Sequence changes in a computed minibinder against a Planctomycetales polyhydroxyalkanoic acid system protein

The target was a polyhydroxyalkanoic acid system protein from Planctomycetales, and the binder was a 76-residue minibinder.

Target sequence: MPSFNVQVPHSLGQDAAKARMDSFLETMEKKYKDQISDMDGSWSDNILNFSFNTFGIKIDGKMTVAEDNVQMDGELPFAAMMFKGKIASGIQEALEKALA

Starting binder sequence: DEEEEEDEEQLRLLYRKYPGEPRLVAAVAFLIIMFYDLADDDDDDDDEDEERRRRRRRFIRLARRILEAAKRRLAA

The two are predicted to dock like this:
């Protein structure tokens, strides 16, 4: 049950960063609608819990939004373990753009 | 360089490692493709290094090949 953790700094403040994370999930869902199903996102205070299904495989994670950073934690299928670094790097870069 | 070749070799081996699980193979390949595509924002030109762009494109192209092979098995 491999997991990843990515942390990205920002200077938006918590409220603006929360809005950016909602948009991030919306973009994923819209852009990849043919490969992603059952996208779900739910806020608990400053934590956005999300999940989606791709090719019958469920992916779960959360984004913890603070005043000056966002941290994403997620779980990957075991087959993805050796690509964990590549996937985390892609996520890092995607969040950096989303929070710019 | 050595790390890039190892990553590509592991990606080619993904299909062999999970021969009865085309869904799992497709999902892994898709996650790679999606997150690198999301990193290339349509209104941001961050590709500062032509060599880095070329290496990324090659890796993504391989991931797309693996995804399509897995999808063909799902359709069969």
């Amino acid at each position: 049950m491999p997991s990843f953790n990515v942390q990205v700094p920002h200077s938006l403040g918590q409220d603006a960063a929360k809005a950016r994370m909602d948009s991030f999930l919306e973009t994923m869902e819209k852009k990849y609608k043919d490969q992603i199903s059952d996208m779900d996102g739910s806020w608990s205070d400053n934590i956005l819990n999300f999940s989606f299904n791709t090719f019958g495989i469920k992916i779960d994670g959360k984004m913890t939004v603070a005043e000056d950073n966002v941290q994403m934690d997620g779980e990957l299928p075991f087959a993805a373990m050796m690509f964990k670094g590549k996937i985390a790097s892609g996520i890092q870069e995607a969040l950096e753009k989303a929070l710019a | 360089d050595e790390e890039e070749e190892e990553d590509e070799e592991q990606l080619r081996l993904l299909y062999r490692k999970y021969p009865g699980e085309p869904r799992l193979v497709a999902a892994v390949a898709f996650l790679i493709i999606m997150f690198y595509d999301l990193a290339d924002d349509d209104d941001d030109d961050d590709d500062e290094d032509e060599e880095r762009r070329r290496r990324r494109r090659r890796f993504i192209r391989l991931a797309r090949r693996i995804l399509e092979a897995a999808k063909r098995r799902l359709a069969a």

Structures and outcomes alike were computed, not measured: each effect was inferred by comparing how a structure prediction model scored the interfaces before and after a change.

The first design combined Q10L and L13E in helix 1 with I32F and L38Y in helix 2, and the variant showed better predicted binding than the start. L38 had packed on the target's F24, M28 and Y32; Y38 gave up Y32 but reached F24, T27, M28, A94, K97 and A98. L10 lay against F83 and K86, F32 added K86 to its contacts with F83 and I87, and E13 only grazed M82. The larger aromatic ring at 38 may have filled its site more fully, but the four mutations were not separated. All four were carried forward.

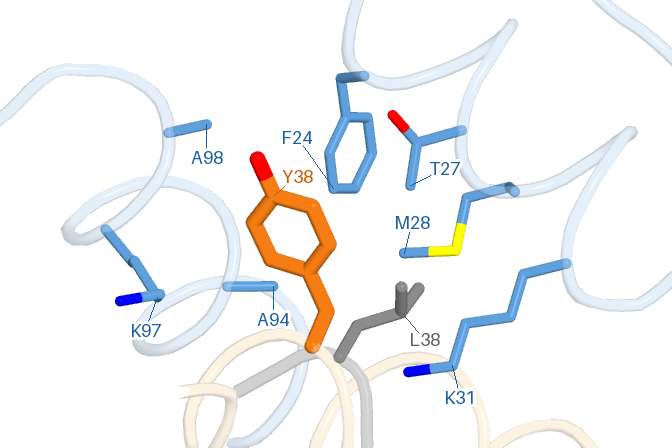
Close-up of L38Y, with the old side chain in gray, the new one in orange and the target's F24, T27, M28, K31, A94, K97 and A98 in blue. Only one of the repeated predictions is pictured each time, with dashes for its possible hydrogen bonds; the text goes by what most predictions agree on, which may be fewer bonds.

The next design changed two acids in helix 2, D37E and D42H, and its predicted binding outlook was positive, better than the incumbent's. E37 kept both the salt bridge with the target's K31 and the hydrogen bond to Y32. H42 packed on K97, which D42 had scarcely met, while the neighboring D43 gained packing and a salt bridge with that lysine. Closer engagement of K97 is a plausible reason for the gain, although the pair was tested together. Both mutations joined the incumbent.

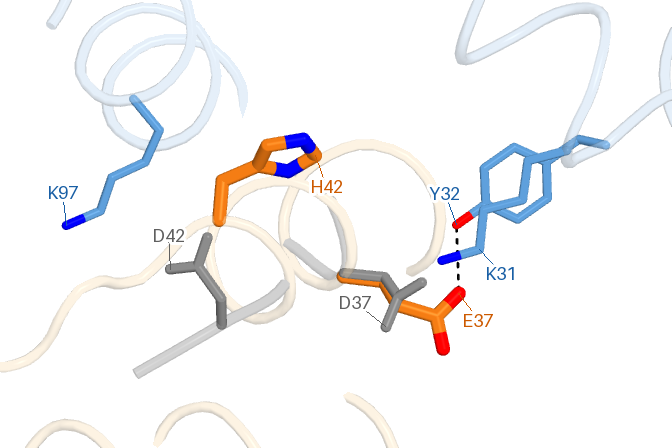
Close-up of D37E and D42H with the target's K31, Y32 and K97.

E21Q in a loop, F30N in helix 2, D43S in the loop after it and R52S in helix 3 were then combined, and together they spared predicted affinity for the target. N30 lost the packing of F30 on the target's Y32, I36 and T54, but kept Q35 and F55 and formed a hydrogen bond to T54. S43 gave up the salt bridge with K97, and S52 gave up one with E93. The new polar contact at T54 may have offset some of these losses. The incumbent stayed as it was.

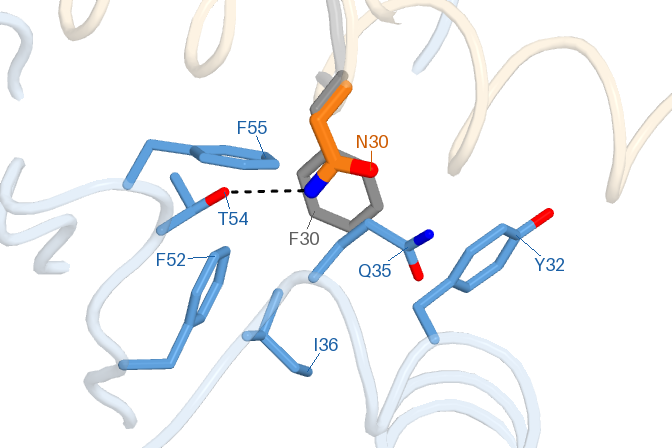
Close-up of F30N with the target's Y32, Q35, I36, F52, T54 and F55.

Against the incumbent, the variant carrying D43E and R56E lost on predicted affinity. E43 kept the salt bridge with the target's K97 but not the packing of D43 on it. In helix 3, R56 had formed a salt bridge with the target's E93; E56 placed a second negative charge near it. Repulsion there is a likely contributor, though the two mutations were not tested apart. Neither was kept.

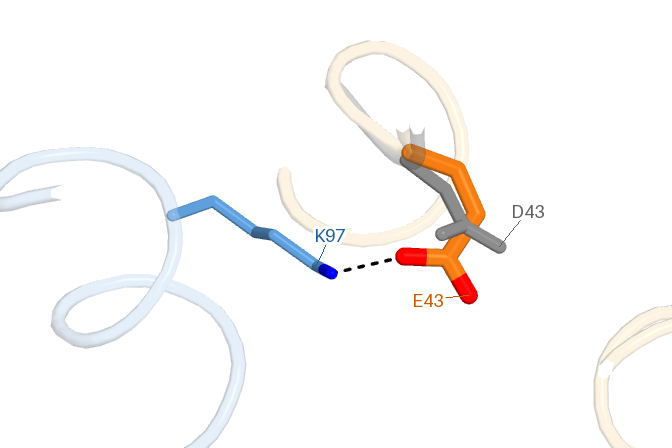
Close-up of D43E with the target's K97.

If L10Y in helix 1 and D43G in the loop were made together, binding would probably be compromised. Y10 still packed on the target's F83 and K86 and added a hydrogen bond to the backbone of F83. Nearby, however, E13 lost its packing on M82 and F32 its packing on F83, while G43 lost the salt bridge with K97. The bulkier side chain at 10 may have disturbed its neighbors, though the pair leaves this open. The incumbent was retained.

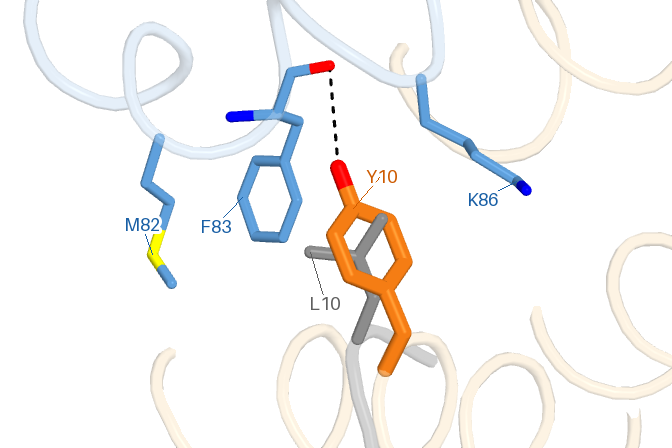
Close-up of L10Y with the target's M82, F83 and K86.

L10F in helix 1 was joined by L24V, E37K and A39S in helix 2, and this variant showed far poorer predicted binding. F10 kept the contacts of L10 with the target's F83 and K86, and V24 still packed on A79. K37 lost the salt bridge with K31 and the hydrogen bond to Y32, whereas S39 gained a hydrogen bond to the backbone of A94. As with Y10, E13 lost M82 and F32 lost F83, which suggests that a ring at 10 crowds this corner. Four mutations came together, so none can be blamed alone, and none was kept.

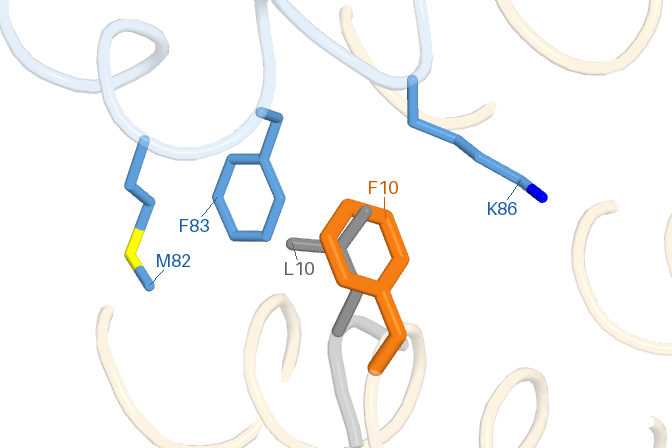
Close-up of L10F with the target's M82, F83 and K86.

For R23K and Y38Q, both in helix 2, the predicted binding outlook was negative. Y38 had packed on the target's F24, T27, M28, A94 and A98; Q38 made only weak contacts in that area. K23 likewise lost the firm packing of R23 on F55, and D41 lost a salt bridge with K31. The smaller, non-aromatic side chain at 38 probably filled the site less well, although R23K may have contributed. The incumbent was unchanged.

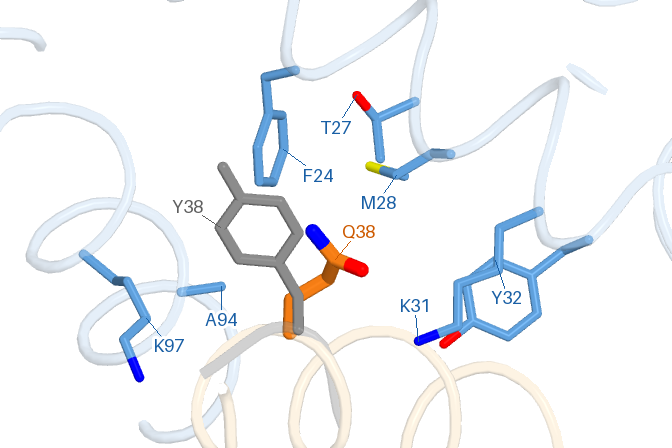
Close-up of Y38Q with the target's F24, T27, M28, K31, Y32, A94 and K97.

The E13L and M34G mutations, in helices 1 and 2, together spared predicted affinity for the target. L13 packed on the target's M82 as E13 had. M34 had packed on M28, Y32 and F52, while G34, lacking a side chain, kept only faint contact with the first two. F35 gained packing on M28, but F30 lost F55 and L31 lost I59. The contacts do not clearly explain why so much lost packing carried no predicted cost. Neither mutation was adopted.

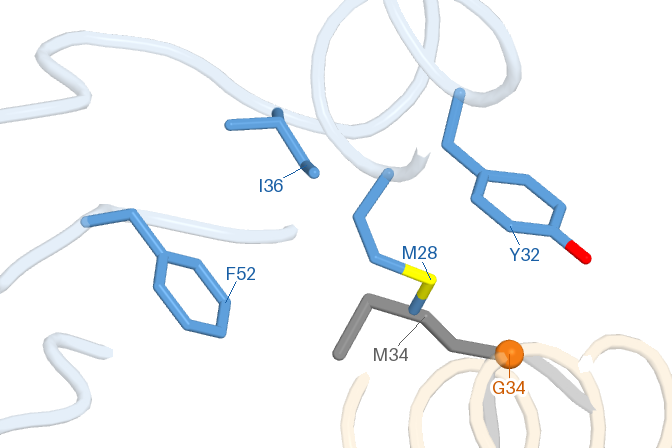
Close-up of M34G with the target's M28, Y32, I36 and F52.

Against the incumbent, the variant with F30Y in helix 2 and E48M in the following loop lost on predicted affinity. Y30 kept packing on the target's Y32, Q35 and F55 but lost I36 and T54. E48 had formed a salt bridge with K97, and M48 made no steady contact. Loss of that charge pairing is one plausible reason, but the effect of Y30 was not isolated. The incumbent stood.

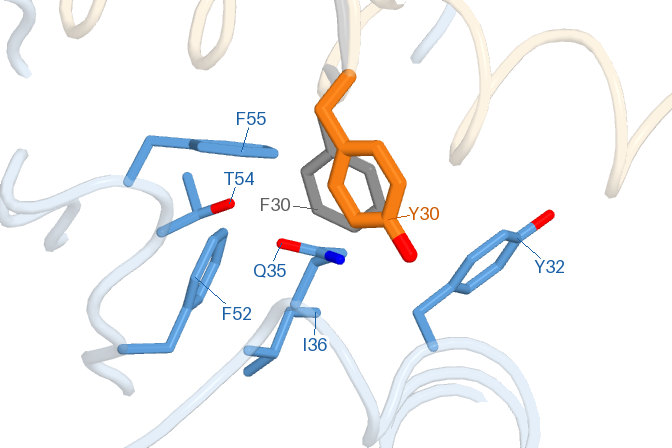
Close-up of F30Y with the target's Y32, Q35, I36, F52, T54 and F55.

If L24K, F35K, Y36F and Y38R were all made in helix 2, binding would probably be severely compromised. In the incumbent, L24 packed on the target's A79, F35 on F24, G90, I91 and A94, and Y38 on F24, T27, M28, A94 and A98. Y36 packed on K86, G90 and E93 and hydrogen-bonded to the backbone of K86 and G90. The model gave no reliable placement for the variant, so its new contacts cannot be read. Putting three positive charges into largely nonpolar contacts is a likely problem. The changes were dropped.

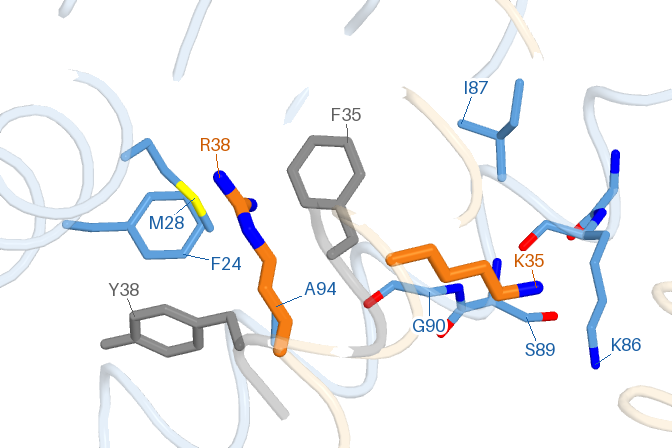
Close-up of Y38R and F35K, the variant laid onto the earlier design's pose, with the target's F24, M28, G85, K86, I87, S89, G90 and A94.

K17M in helix 1 and F30I in helix 2 were tested together, and the variant showed better predicted binding than the incumbent. M17 packed on the target's F83, as K17 had. I30 kept Y32, Q35 and T54 but gave up I36 and F55. Around it, M34 took up packing on I36 and I33 on Y32, while Y38 regained K97. The smaller side chain at 30 may have let its neighbors settle closer, though K17M could also have helped. Both mutations were carried forward.

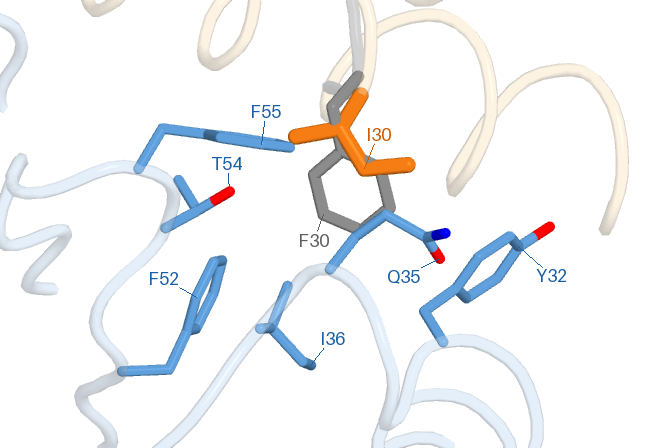
Close-up of F30I with the target's Y32, Q35, I36, F52, T54 and F55.

For L14K in helix 1, Y38D and A39Y in helix 2, and D43Y in the loop, the predicted binding outlook was strongly negative. L14 had packed on the target's F83, Y38 on F24, T27, M28, A94, K97 and A98, and A39 on E93; D43 had packed on and paired with K97. Again the predicted placement was too uncertain to give new contacts. Charged side chains at 14 and 38, where the contacts were largely nonpolar, probably fit poorly, but the four were not separated. The incumbent was kept.

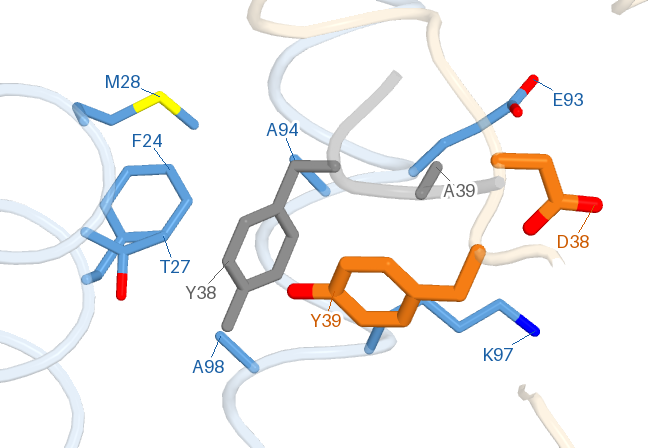
Close-up of Y38D and A39Y, the variant laid onto the earlier design's pose, with the target's F24, T27, M28, E93, A94, K97 and A98.

The E13K mutation in helix 1, with Y36F, E37K and Y38W in helix 2, spared predicted affinity for the target. W38 kept most of the packing of Y38, apart from K97, and added a hydrogen bond to the backbone of the target's A94. F36 lost the hydrogen bonds to the backbone of K86 and G90 but still packed on both residues and on E93. K37 lost the salt bridge with K31, and K13 still packed on M82. The large aromatic ring at 38 may have helped offset the losses. None of the four was adopted.

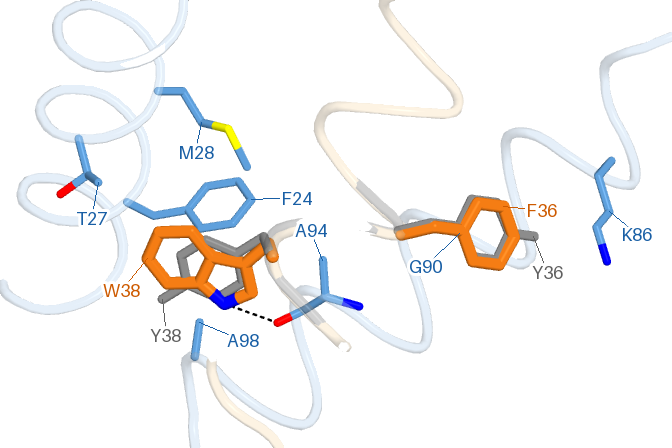
Close-up of Y38W and Y36F with the target's F24, T27, M28, K86, G90, A94 and A98.

Against the incumbent, the variant with F32Y and Y36K in helix 2 lost heavily on predicted affinity. Y32 kept all the packing of F32 on the target's F83, K86 and I87. K36 gained a salt bridge with E93 and kept G90, but lost its packing on K86 and both backbone hydrogen bonds. A positive charge placed near K86 is a plausible cause, although F32Y cannot be excluded. The incumbent remained.

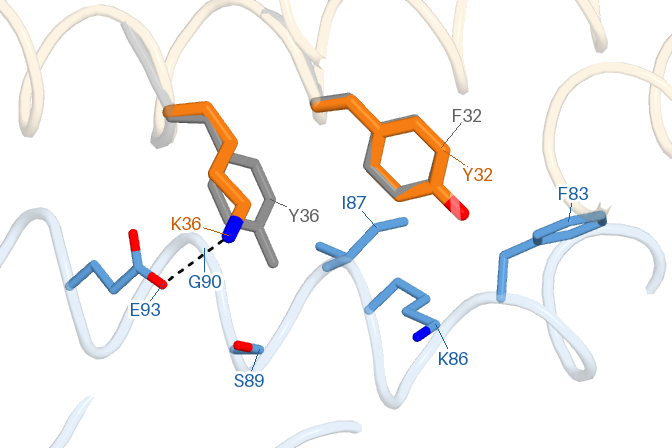
Close-up of Y36K and F32Y with the target's F83, K86, I87, S89, G90 and E93.

If E9R in helix 1 and E48D in the loop were made, predicted binding would probably be untouched. Neither E9 nor E48 had a steady contact with the target in the incumbent. R9 gained none, and D48 came only loosely near K97. R23 lost its packing on F55. With so little contact at either mutated position, a small effect is unsurprising. The incumbent was not replaced.

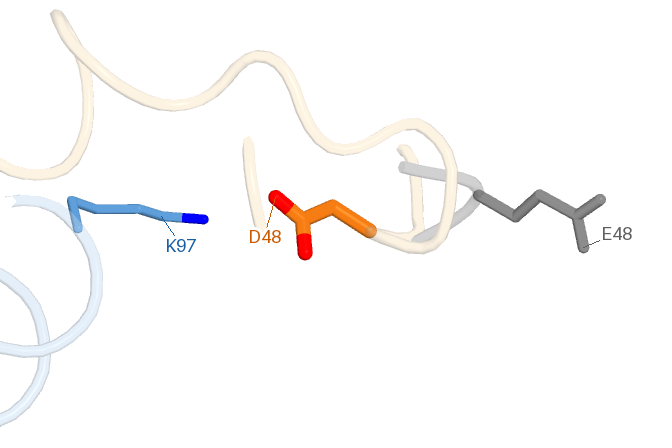
Close-up of E48D, the old binder laid onto the new pose, with the target's K97.

F35Q and Y36R, adjacent in helix 2, gave a variant with poorer predicted binding. Q35 kept packing on the target's G90 and I91, added I87 and a hydrogen bond to its backbone, but lost F24 and A94. R36 kept a hydrogen bond to the backbone of K86 but lost the one to G90, along with packing on G90 and E93. Its positive charge also lay close to that of K86, a likely source of repulsion, though the two changes remain entangled. Both were discarded.

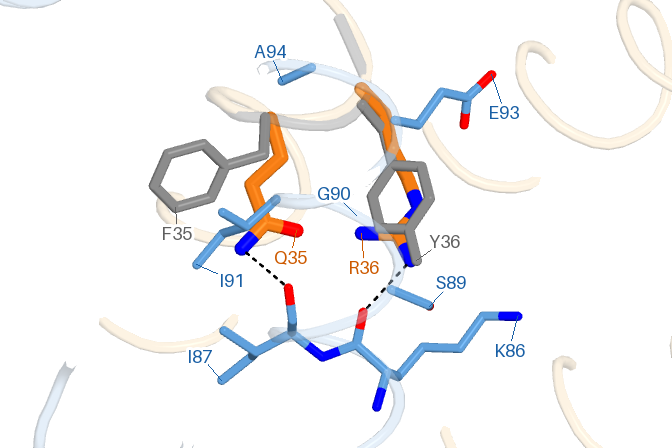
Close-up of F35Q and Y36R with the target's K86, I87, S89, G90, I91, E93 and A94.

For E37Q and A39S in helix 2, the predicted binding outlook was neutral. Q37 lost the salt bridge with the target's K31 and the hydrogen bond to Y32, retaining only loose contact. S39 gave up packing on E93 for a hydrogen bond to the backbone of A94. F35 gained M28, while Y36 lost E93 and D43 lost its packing on K97. The new bond from S39 may have compensated in part. The incumbent held.

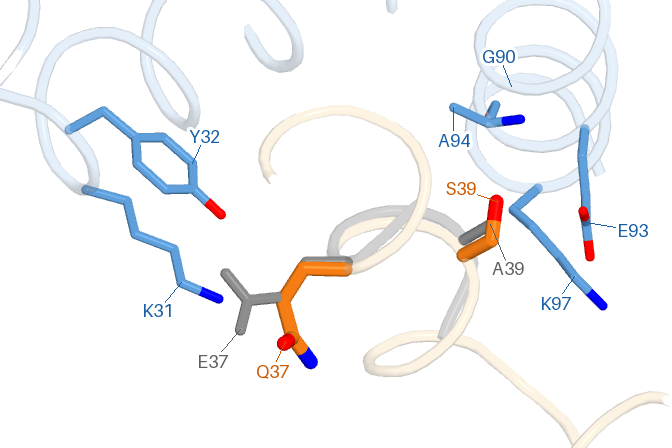
Close-up of A39S and E37Q with the target's K31, Y32, G90, E93, A94 and K97.

The H42Y mutation at the end of helix 2 and D43S in the adjoining loop spared predicted affinity for the target. Y42 packed on the target's K97 just as H42 had. S43 lost the salt bridge and firm packing of D43 on the same lysine, and F35 gained packing on M28. The retained aromatic contact at 42 may have cushioned the loss at 43. Neither mutation was carried forward.

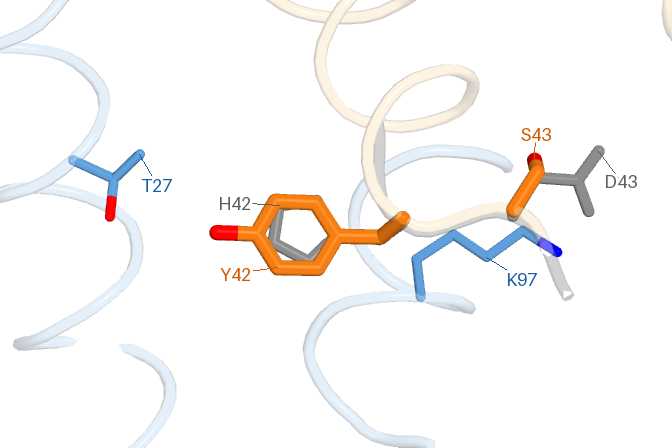
Close-up of H42Y and D43S with the target's T27 and K97.

The best design overall was therefore the one completed by K17M and F30I. It also carried Q10L, L13E, I32F, D37E, L38Y and D42H, and its predicted binding was far better than that of the start.

Final binder sequence: DEEEEEDEELLRELYRMYPGEPRLVAAVAILFIMFYEYADDHDDDDDEDEERRRRRRRFIRLARRILEAAKRRLAA

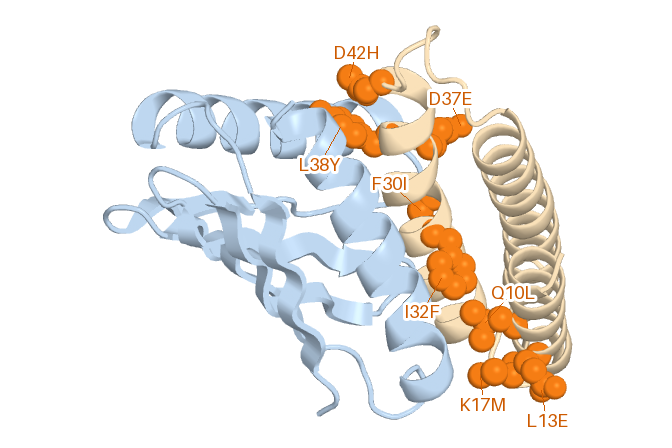
The whole final complex, with the target in pale blue, the binder in pale orange and the side chains that differ from the start as orange spheres.

Taken together, the predictions favor a binder whose second helix carries most of the interface. Position 38 most clearly wants a large aromatic side chain against the target's F24, T27, M28, A94 and A98: tyrosine served well and tryptophan was tolerated, while glutamine, arginine and aspartate appeared only in losing combinations. Position 35 favors phenylalanine against F24, G90, I91 and A94. At 36, beside K86, tyrosine is the safest choice; phenylalanine was tolerated in one combination, but lysine and arginine are best avoided.

Around F83, the predictions favor leucine at 10, methionine at 17 and phenylalanine at 32. Larger rings at 10 appeared only in losing designs. Isoleucine suits position 30, where asparagine was also tolerated. Positions 13 and 34 look more forgiving, since varied side chains there accompanied neutral results.

Charge should complement the target. Arginine at 56 suits E93, and glutamate there is best avoided. Acids at 37 and 43 pair with K31 and K97, but neutral replacements also held level, so these salt bridges look helpful rather than essential. Histidine or tyrosine at 42 can pack on K97. Because the mutations were tested in groups, these preferences remain tentative for any single position.